Client: My starting design is a 77-residue minibinder against a bacterial RimI-like enzyme, annotated as a ribosomal protein S18 acetylase.

The target sequence is: MQALTIRHVDPDDLTACHTIEARCFPPSEAAWTSSLRNRIENYPEGFLVAELDGRVVGQVNSGSTDKDDITDEEFKQLIGHEPDGRYMVIFSLSVHPDYRNRGIADRLMTDFIKQARKMGKDAVKLLCKEDLIPFYARHGFEHEGLSQSTHGGAAWHAMTLHLSD

The starting binder is: MTAEEIFQELSEMLKTLEKYKDDPKEYEMAKEAAISFFNFIKEQGFLGKFSKRRIESLKEKAKDFEDIKKYVKELEQ

Backbone model:
């Protein structure tokens, strides 16, 4: 018995969010505790968590900018973050490994896009690995090509969802 | 990345193990993440880069986690 709830992050969610992040991404790519704390404290309106049976099982977090180039590593620390910026940029979307294949990532993405529209954003942008391109395409993102980012030593593809209305 | 930043992150990861010590599923997940991070900083050349005080702090935080103690000891090289 329990429905999945998507909600804005609380400061008490930090440990769960970081634990999920650290298990979903290698240490060279995963956000560190200080980065997640910064995002929780300074842009909670762009930070959603998925909760199932009182447990945080997934998260999506972001920054906002007017810049077209989203590859700046300092932006992941919210340097240059502008809450009223035109673009919402997803830094991380992750789901607890034991809770995969239950539609949680799709629910997080659906609700995040709804939040971005509510905030009046012109687009949602992100960088993802090649194998996730189909996932984001399913949510209406267009593949812009390989980006210049070498975050964590990996290749990253730029994806953009243009928001209508 | 600096030795100070790594020390702070390791401290947070060890605190997470303590927080989850009575939740076996979450504990195992947090333990695996910590071990992965220890191996990463070893690969990045940070063995022997921490002060005695920092090492003792990590040892104290890891004292009840047998599988983690050996990784903290490795940092002394």
């Amino acid at each position: 018995m329990q429905a999945l709830t998507i909600r804005h992050v609380d400061p008490d969610d930090l440990t769960a969010c970081h634990t999920i992040e650290a298990r979903c991404f290698p240490p060279s790519e995963a956000a560190w505790t200080s980065s997640l704390r910064n995002r929780i404290e300074n842009y909670p309106e762009g930070f959603l968590v998925a909760e199932l049976d009182g447990r945080v099982v997934g998260q999506v977090n972001s920054g906002s900018t007017d810049k077209d180039d989203i590859t700046d590593e300092e932006f992941k620390q919210l340097i240059g973050h502008e809450p009223d910026g035109r673009y919402m940029v997803i830094f991380s979307l992750s789901v607890h490994p034991d809770y995969r294949n239950r539609g949680i990532a799709d629910r997080l993405m659906t609700d995040f896009i709804k939040q971005a529209r509510k905030m009046g954003k012109d687009a949602v942008k992100l960088l993802c690995k090649e194998d996730l391109i189909p996932f984001y395409a399913r949510h209406g993102f267009e593949h812009e090509g390989l980006s210049q980012s070498t975050h964590g030593g990996a290749a990253w593809h730029a994806m953009t969802l243009h928001l209508s209305d | 990345m600096t030795a100070e930043e790594i020390f702070q992150e390791l401290s947070e990861m060890l605190k997470t193990l303590e927080k989850y010590k009575d939740d076996p599923k979450e504990y195992e997940m947090a333990k695996e993440a910590a071990i992965s991070f220890f191996n990463f900083i070893k690969e990045q050349g940070f063995l022997g880069k921490f002060s005695k005080r920092r090492i003792e702090s990590l040892k104290e935080k890891a004292k009840d986690f047998e599988d983690i103690k050996k990784y903290v000891k490795e940092l002394e090289q």

How does it sit?

Consultant: All structures and binding effects here are inferred by computation rather than observed. The binder's first helix runs along the target's Thr15, His18, Trp32 and Thr33. Its second covers the target's Thr19, Ile20 and Arg23, reaching the loops around Pro27 and His96.

Client: Take glycine in place of Ala30, which just grazes the target's Thr19. How does that stack up against the starting design?

Consultant: Far behind it in predicted binding. Gly30 brushes the target's Arg23, and the binder's Glu12, Met13 and Thr16 lose contacts. Glycine probably destabilizes the second helix, disturbing how both helices sit.

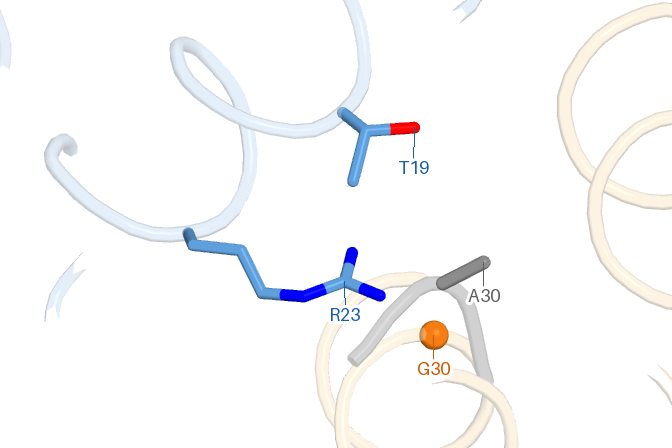
Glycine in place of Ala30 near the target's Thr19 and Arg23, with the old side chain gray, the new residue orange and target residues blue. The close-ups each come from a single predicted structure, whose polar contacts are dashed; the text follows the consensus of the predictions, so the two can differ.

Client: Consider tyrosine in place of Glu5, glutamine in place of Glu9 and histidine in place of Met29. Glu5 skims the target's Trp32, Glu9 hydrogen-bonds to its His18 and Thr33, and Met29 rests against its Thr19, Ile20, Arg23, His96 and Pro97. Does this hurt binding?

Consultant: Yes, severely, by prediction. No reliable binding arrangement emerges. Two well-connected positions change together, so no single mutation can be blamed.

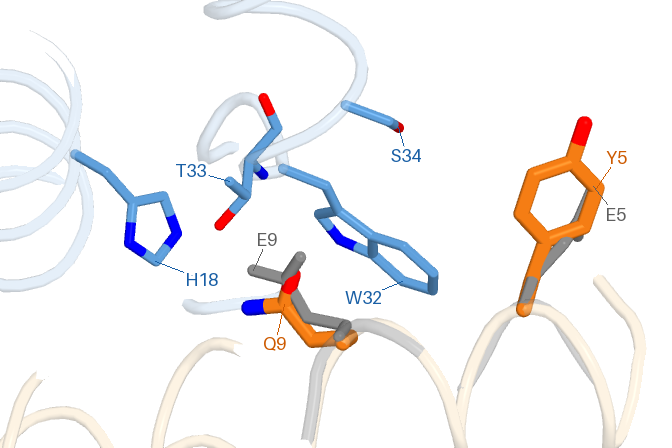
Gln9 and Tyr5, overlaid on the earlier design's pose, beside the target's His18, Trp32 and Thr33.

Client: What about serine in place of Met13, methionine in place of Glu26 and lysine in place of Ala30? Met13 leans on the target's His18, Glu26 bonds with its Arg55 and His96, and Ala30 lies near its Thr19. Would this variant outcompete the current lead?

Consultant: No, it is expected to lose heavily, and its placement is uncertain. Lost packing at position 13 or crowding at 30 could contribute, but the effects cannot be separated.

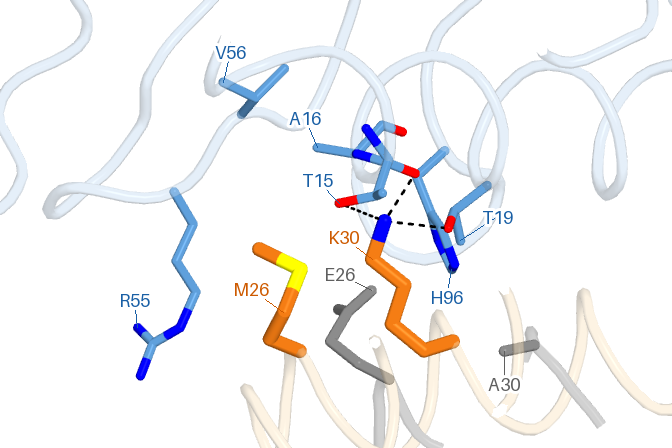
Lys30 and Met26 with the target's Thr19, Arg55 and His96.

Client: How does aspartate in place of Glu9, the hydrogen-bonding partner of the target's His18 and Thr33, compare?

Consultant: It is predicted to trail badly. Asp9 keeps those bonds, but the binder's Thr16 and Lys19 leave the target's Thr15, and Glu12 loses its salt bridge to the target's Arg37. The shorter side chain may pull the helix out of position.

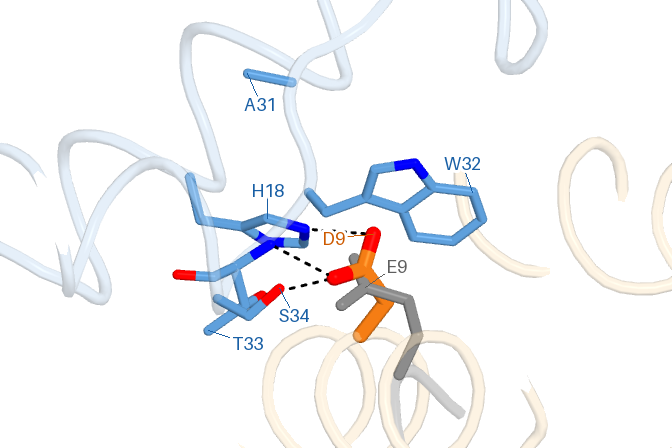
Aspartate in place of Glu9 beside the target's His18, Trp32 and Thr33.

Client: Phe40 lies against the target's Pro27 and Ser28. Does histidine in its place hurt?

Consultant: Yes, modelled binding drops sharply. His40 touches the same residues, while the binder's Glu32 stops packing against the target's Arg23. Those contacts explain little, though a more polar ring may suit the proline's hydrocarbon surface less well.

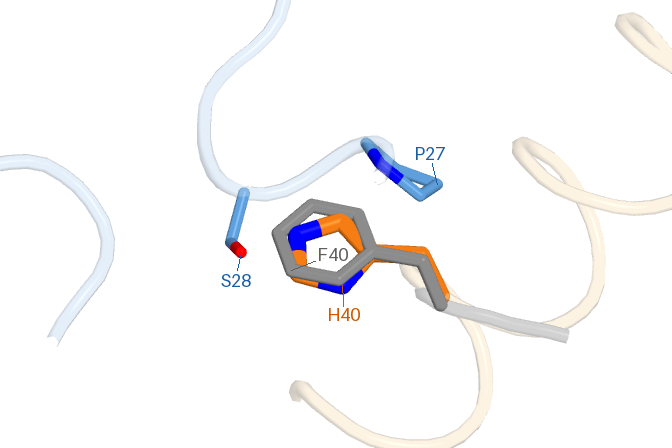
Histidine in place of Phe40 beside the target's Pro27 and Ser28.

Client: Take lysine in place of Ile6, methionine in place of Glu26 and asparagine in place of Phe40. The original residues meet the target's Trp32, its Arg55 and His96, and its Pro27 and Ser28, respectively. Would that beat the current lead?

Consultant: No, it should lose by a wide margin, with no dependable pose predicted. Making two hydrophobic contacts polar is a plausible cause, though neither is isolated.

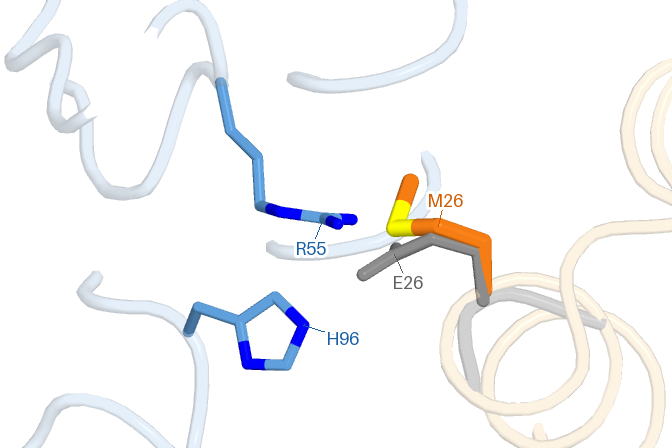
Met26, overlaid on the earlier design's pose, near the target's Arg55 and His96.

Client: Where does valine in place of Ile6, which rests on the target's Trp32, stand?

Consultant: Roughly level in predicted binding, so it is not kept. Val6 scarcely reaches the ring, suggesting that isoleucine's contact contributes only modestly.

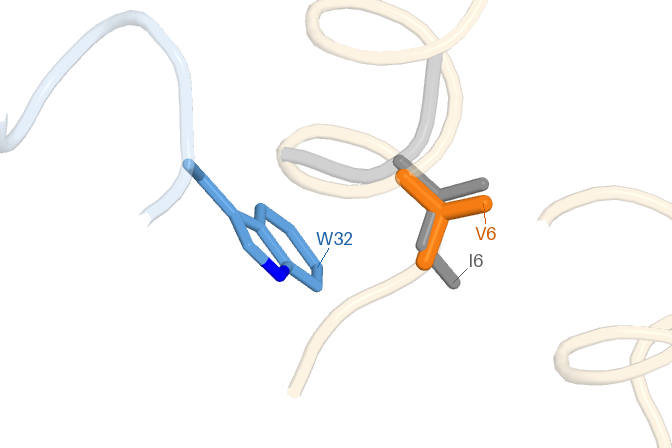
Valine in place of Ile6 beside the target's Trp32.

Client: Lys25 forms a salt bridge with the target's Asp98. Does isoleucine in its place harm binding?

Consultant: No, it is predicted to help, and this becomes the current lead. Ile25 only brushes the target's His96 and Asp98, so contacts don't explain the gain. An exposed salt bridge may be worth little, since water competes for both charges.

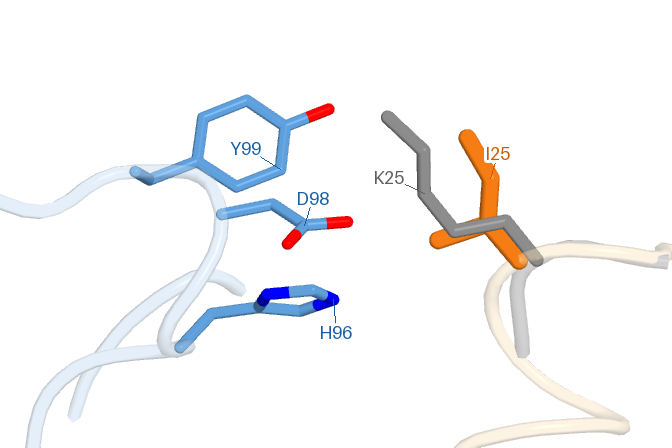
Isoleucine in place of Lys25 near the target's His96, Asp98 and Tyr99.

Client: Would methionine in place of Ile6, again at the target's Trp32, outcompete that lead?

Consultant: Yes, the predictions suggest so, and it is carried forward alongside Ile25. Met6 packs against Trp32, and the binder's Phe40 now reaches that ring too, although Glu12 loses its bridge to the target's Arg37. A longer, flexible side chain may let this hydrophobic cluster settle better.

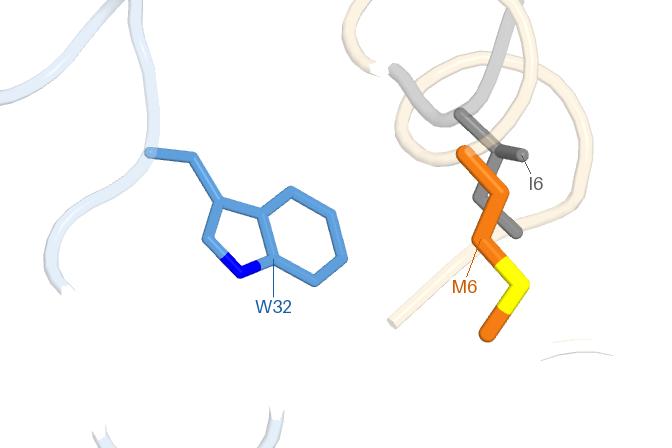
Methionine in place of Ile6 beside the target's Trp32.

Client: Ser36 makes glancing contact with the target's Pro27. How does asparagine in its place stack up?

Consultant: About even in the models, so serine stays. The binder's Glu12 regains its bridge, but Asn36 still only skims Pro27, apparently adding little.

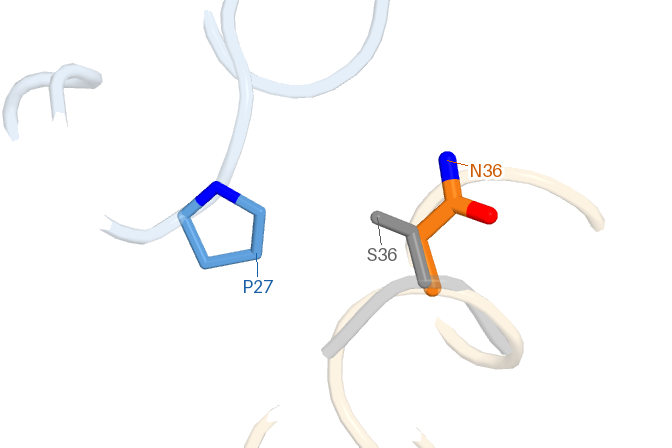
Asparagine in place of Ser36 near the target's Pro27.

Client: Does methionine in place of Glu26 hurt on its own? Glutamate has a salt bridge to the target's Arg55 and a hydrogen bond to its His96.

Consultant: No, predicted binding is essentially unchanged, and the lead stands. Met26 lies against the target's Ala16 and Thr19 instead, so nonpolar packing seems to repay the lost polar bonds.

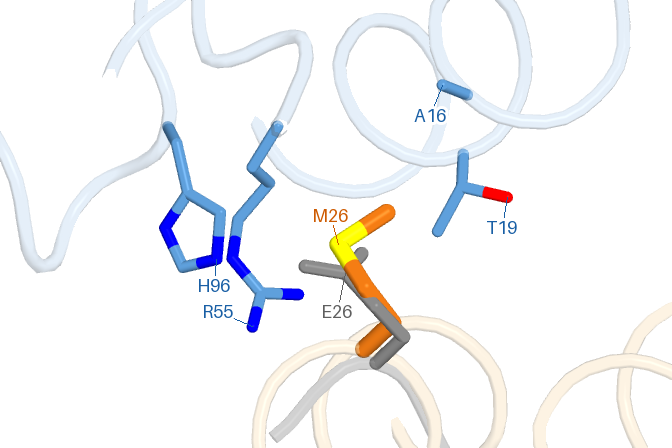
Methionine in place of Glu26 among the target's Ala16, Thr19, Arg55 and His96.

Client: Combine methionine in place of Glu26 with leucine in place of Met29 and methionine in place of Ser36. Glu26 holds the target's Arg55 and His96, Met29 sits between its Thr19 and Pro97, and Ser36 grazes its Pro27. Would this outcompete the current lead?

Consultant: Yes, it is expected to, and all three mutations are kept. Met26 again meets the target's Ala16 and Thr19, Leu29 preserves its predecessor's contacts, and Met36 packs along the target's Arg23. The binder's Ile25 also gains packing and a backbone hydrogen bond with the target's His96. Broader hydrophobic coverage may be responsible. Met26 alone is neutral, so the gain probably needs at least one of the others.

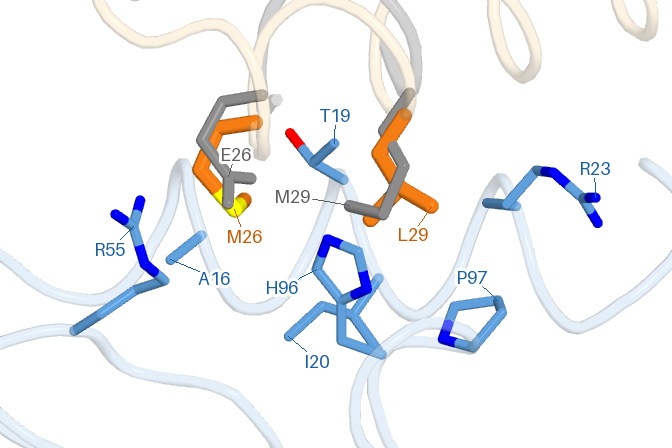
Leu29 and Met26 among the target's Ala16, Thr19, Ile20, Arg23, His96 and Pro97.

Client: Tyr20 rests on the target's Thr15 and hydrogen-bonds to the backbone of its Ala16. How does histidine in its place compare?

Consultant: It falls behind in predicted binding. His20 still touches Thr15 but bonds to the target's Thr19 instead, and the binder's Lys19 loses its hydrogen bond to Thr15. Histidine probably lacks the reach for tyrosine's backbone bond.

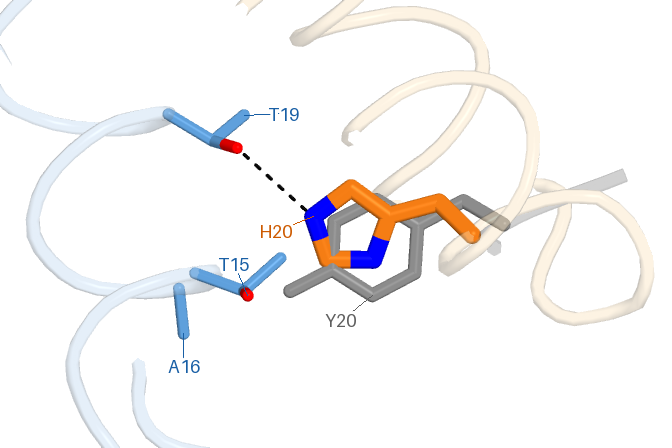
Histidine in place of Tyr20 beside the target's Thr15, Ala16 and Thr19.

Client: Lys19 both packs against and hydrogen-bonds to the target's Thr15. Does arginine in its place hurt?

Consultant: No, computed binding hardly moves, and lysine stays. Arg19 makes the same contacts, so either long, basic side chain seems adequate.

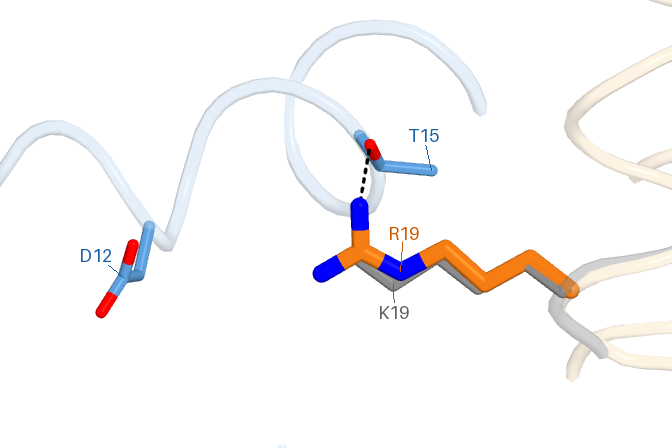
Arginine in place of Lys19 near the target's Asp12 and Thr15.

Client: Would arginine in place of Leu29, which nestles among the target's Thr19, Ile20, Arg23, His96 and Pro97, outcompete the current lead?

Consultant: No, it is predicted to lose badly, with no trustworthy pose. It would probably bury a positive charge in a largely nonpolar pocket beside Arg23.

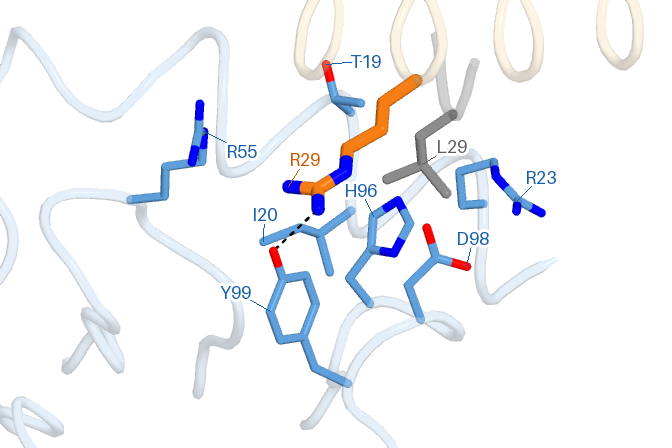
Arginine in place of Leu29 among the target's Thr19, Ile20, Arg23 and His96.

Client: Consider valine in place of Met6, aspartate in place of Glu32 and isoleucine in place of Phe37. In this lead, Met6 only grazes the target's Trp32, Glu32 packs and pairs with its Arg23, and Phe37 covers its Pro27 and Trp32. Where does this variant stand?

Consultant: Behind the current lead, by prediction. Val6 has no consistent contact, Asp32 keeps the salt bridge without the packing, and Ile37 just brushes Pro27. Shortening all three side chains probably leaves gaps, though their shares are unknown.

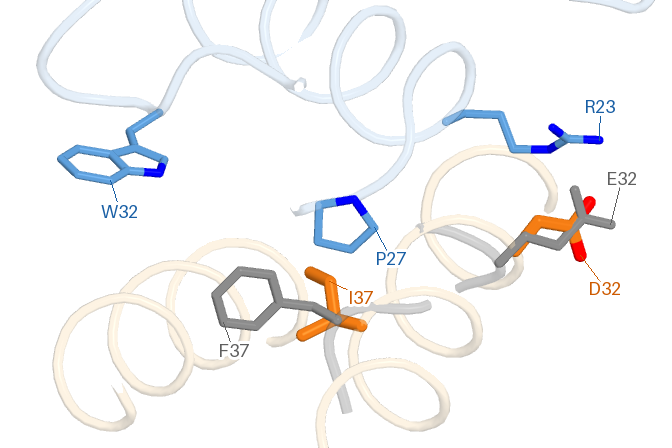
Ile37 and Asp32 with the target's Arg23, Pro27 and Trp32.

Client: Which design is best overall?

Consultant: The one carrying Met6, Ile25, Met26, Leu29 and Met36. Its predicted binding is far better than the starting design's, and its interface is modelled with confidence.

Its sequence is: MTAEEMFQELSEMLKTLEKYKDDPIMYELAKEAAIMFFNFIKEQGFLGKFSKRRIESLKEKAKDFEDIKKYVKELEQ

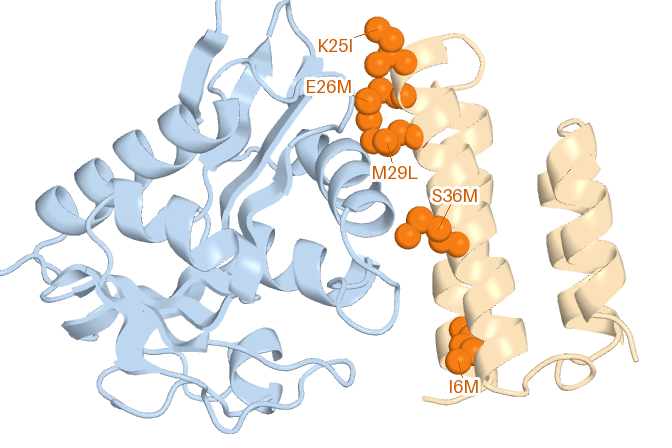
The final complex, with the target pale blue, the binder pale orange and side chains that differ from the start as orange spheres.

Client: What does this target want from a binder?

Consultant: The predictions favor hydrophobic packing held in place by well-fitted polar bonds. They favor leucine or methionine at binder position 29, between the target's Thr19, Ile20, Arg23, His96 and Pro97, flanked by nonpolar Ile25, Met26 and Met36, although the last two improve the design only within a combination. Around the target's Pro27 and Trp32, they favor phenylalanine at binder position 40, probably also at 37, and methionine at 6.

On the polar side, they favor full-length Glu9 for the target's His18 and Thr33, Tyr20 for its Ala16 backbone, and lysine or arginine at binder position 19 for its Thr15. The starting salt bridges from binder positions 25 and 26 appear dispensable. They argue against glycine at 30, arginine at 29, histidine at 20 or 40, and shortening Glu9, even though its hydrogen bonds survive.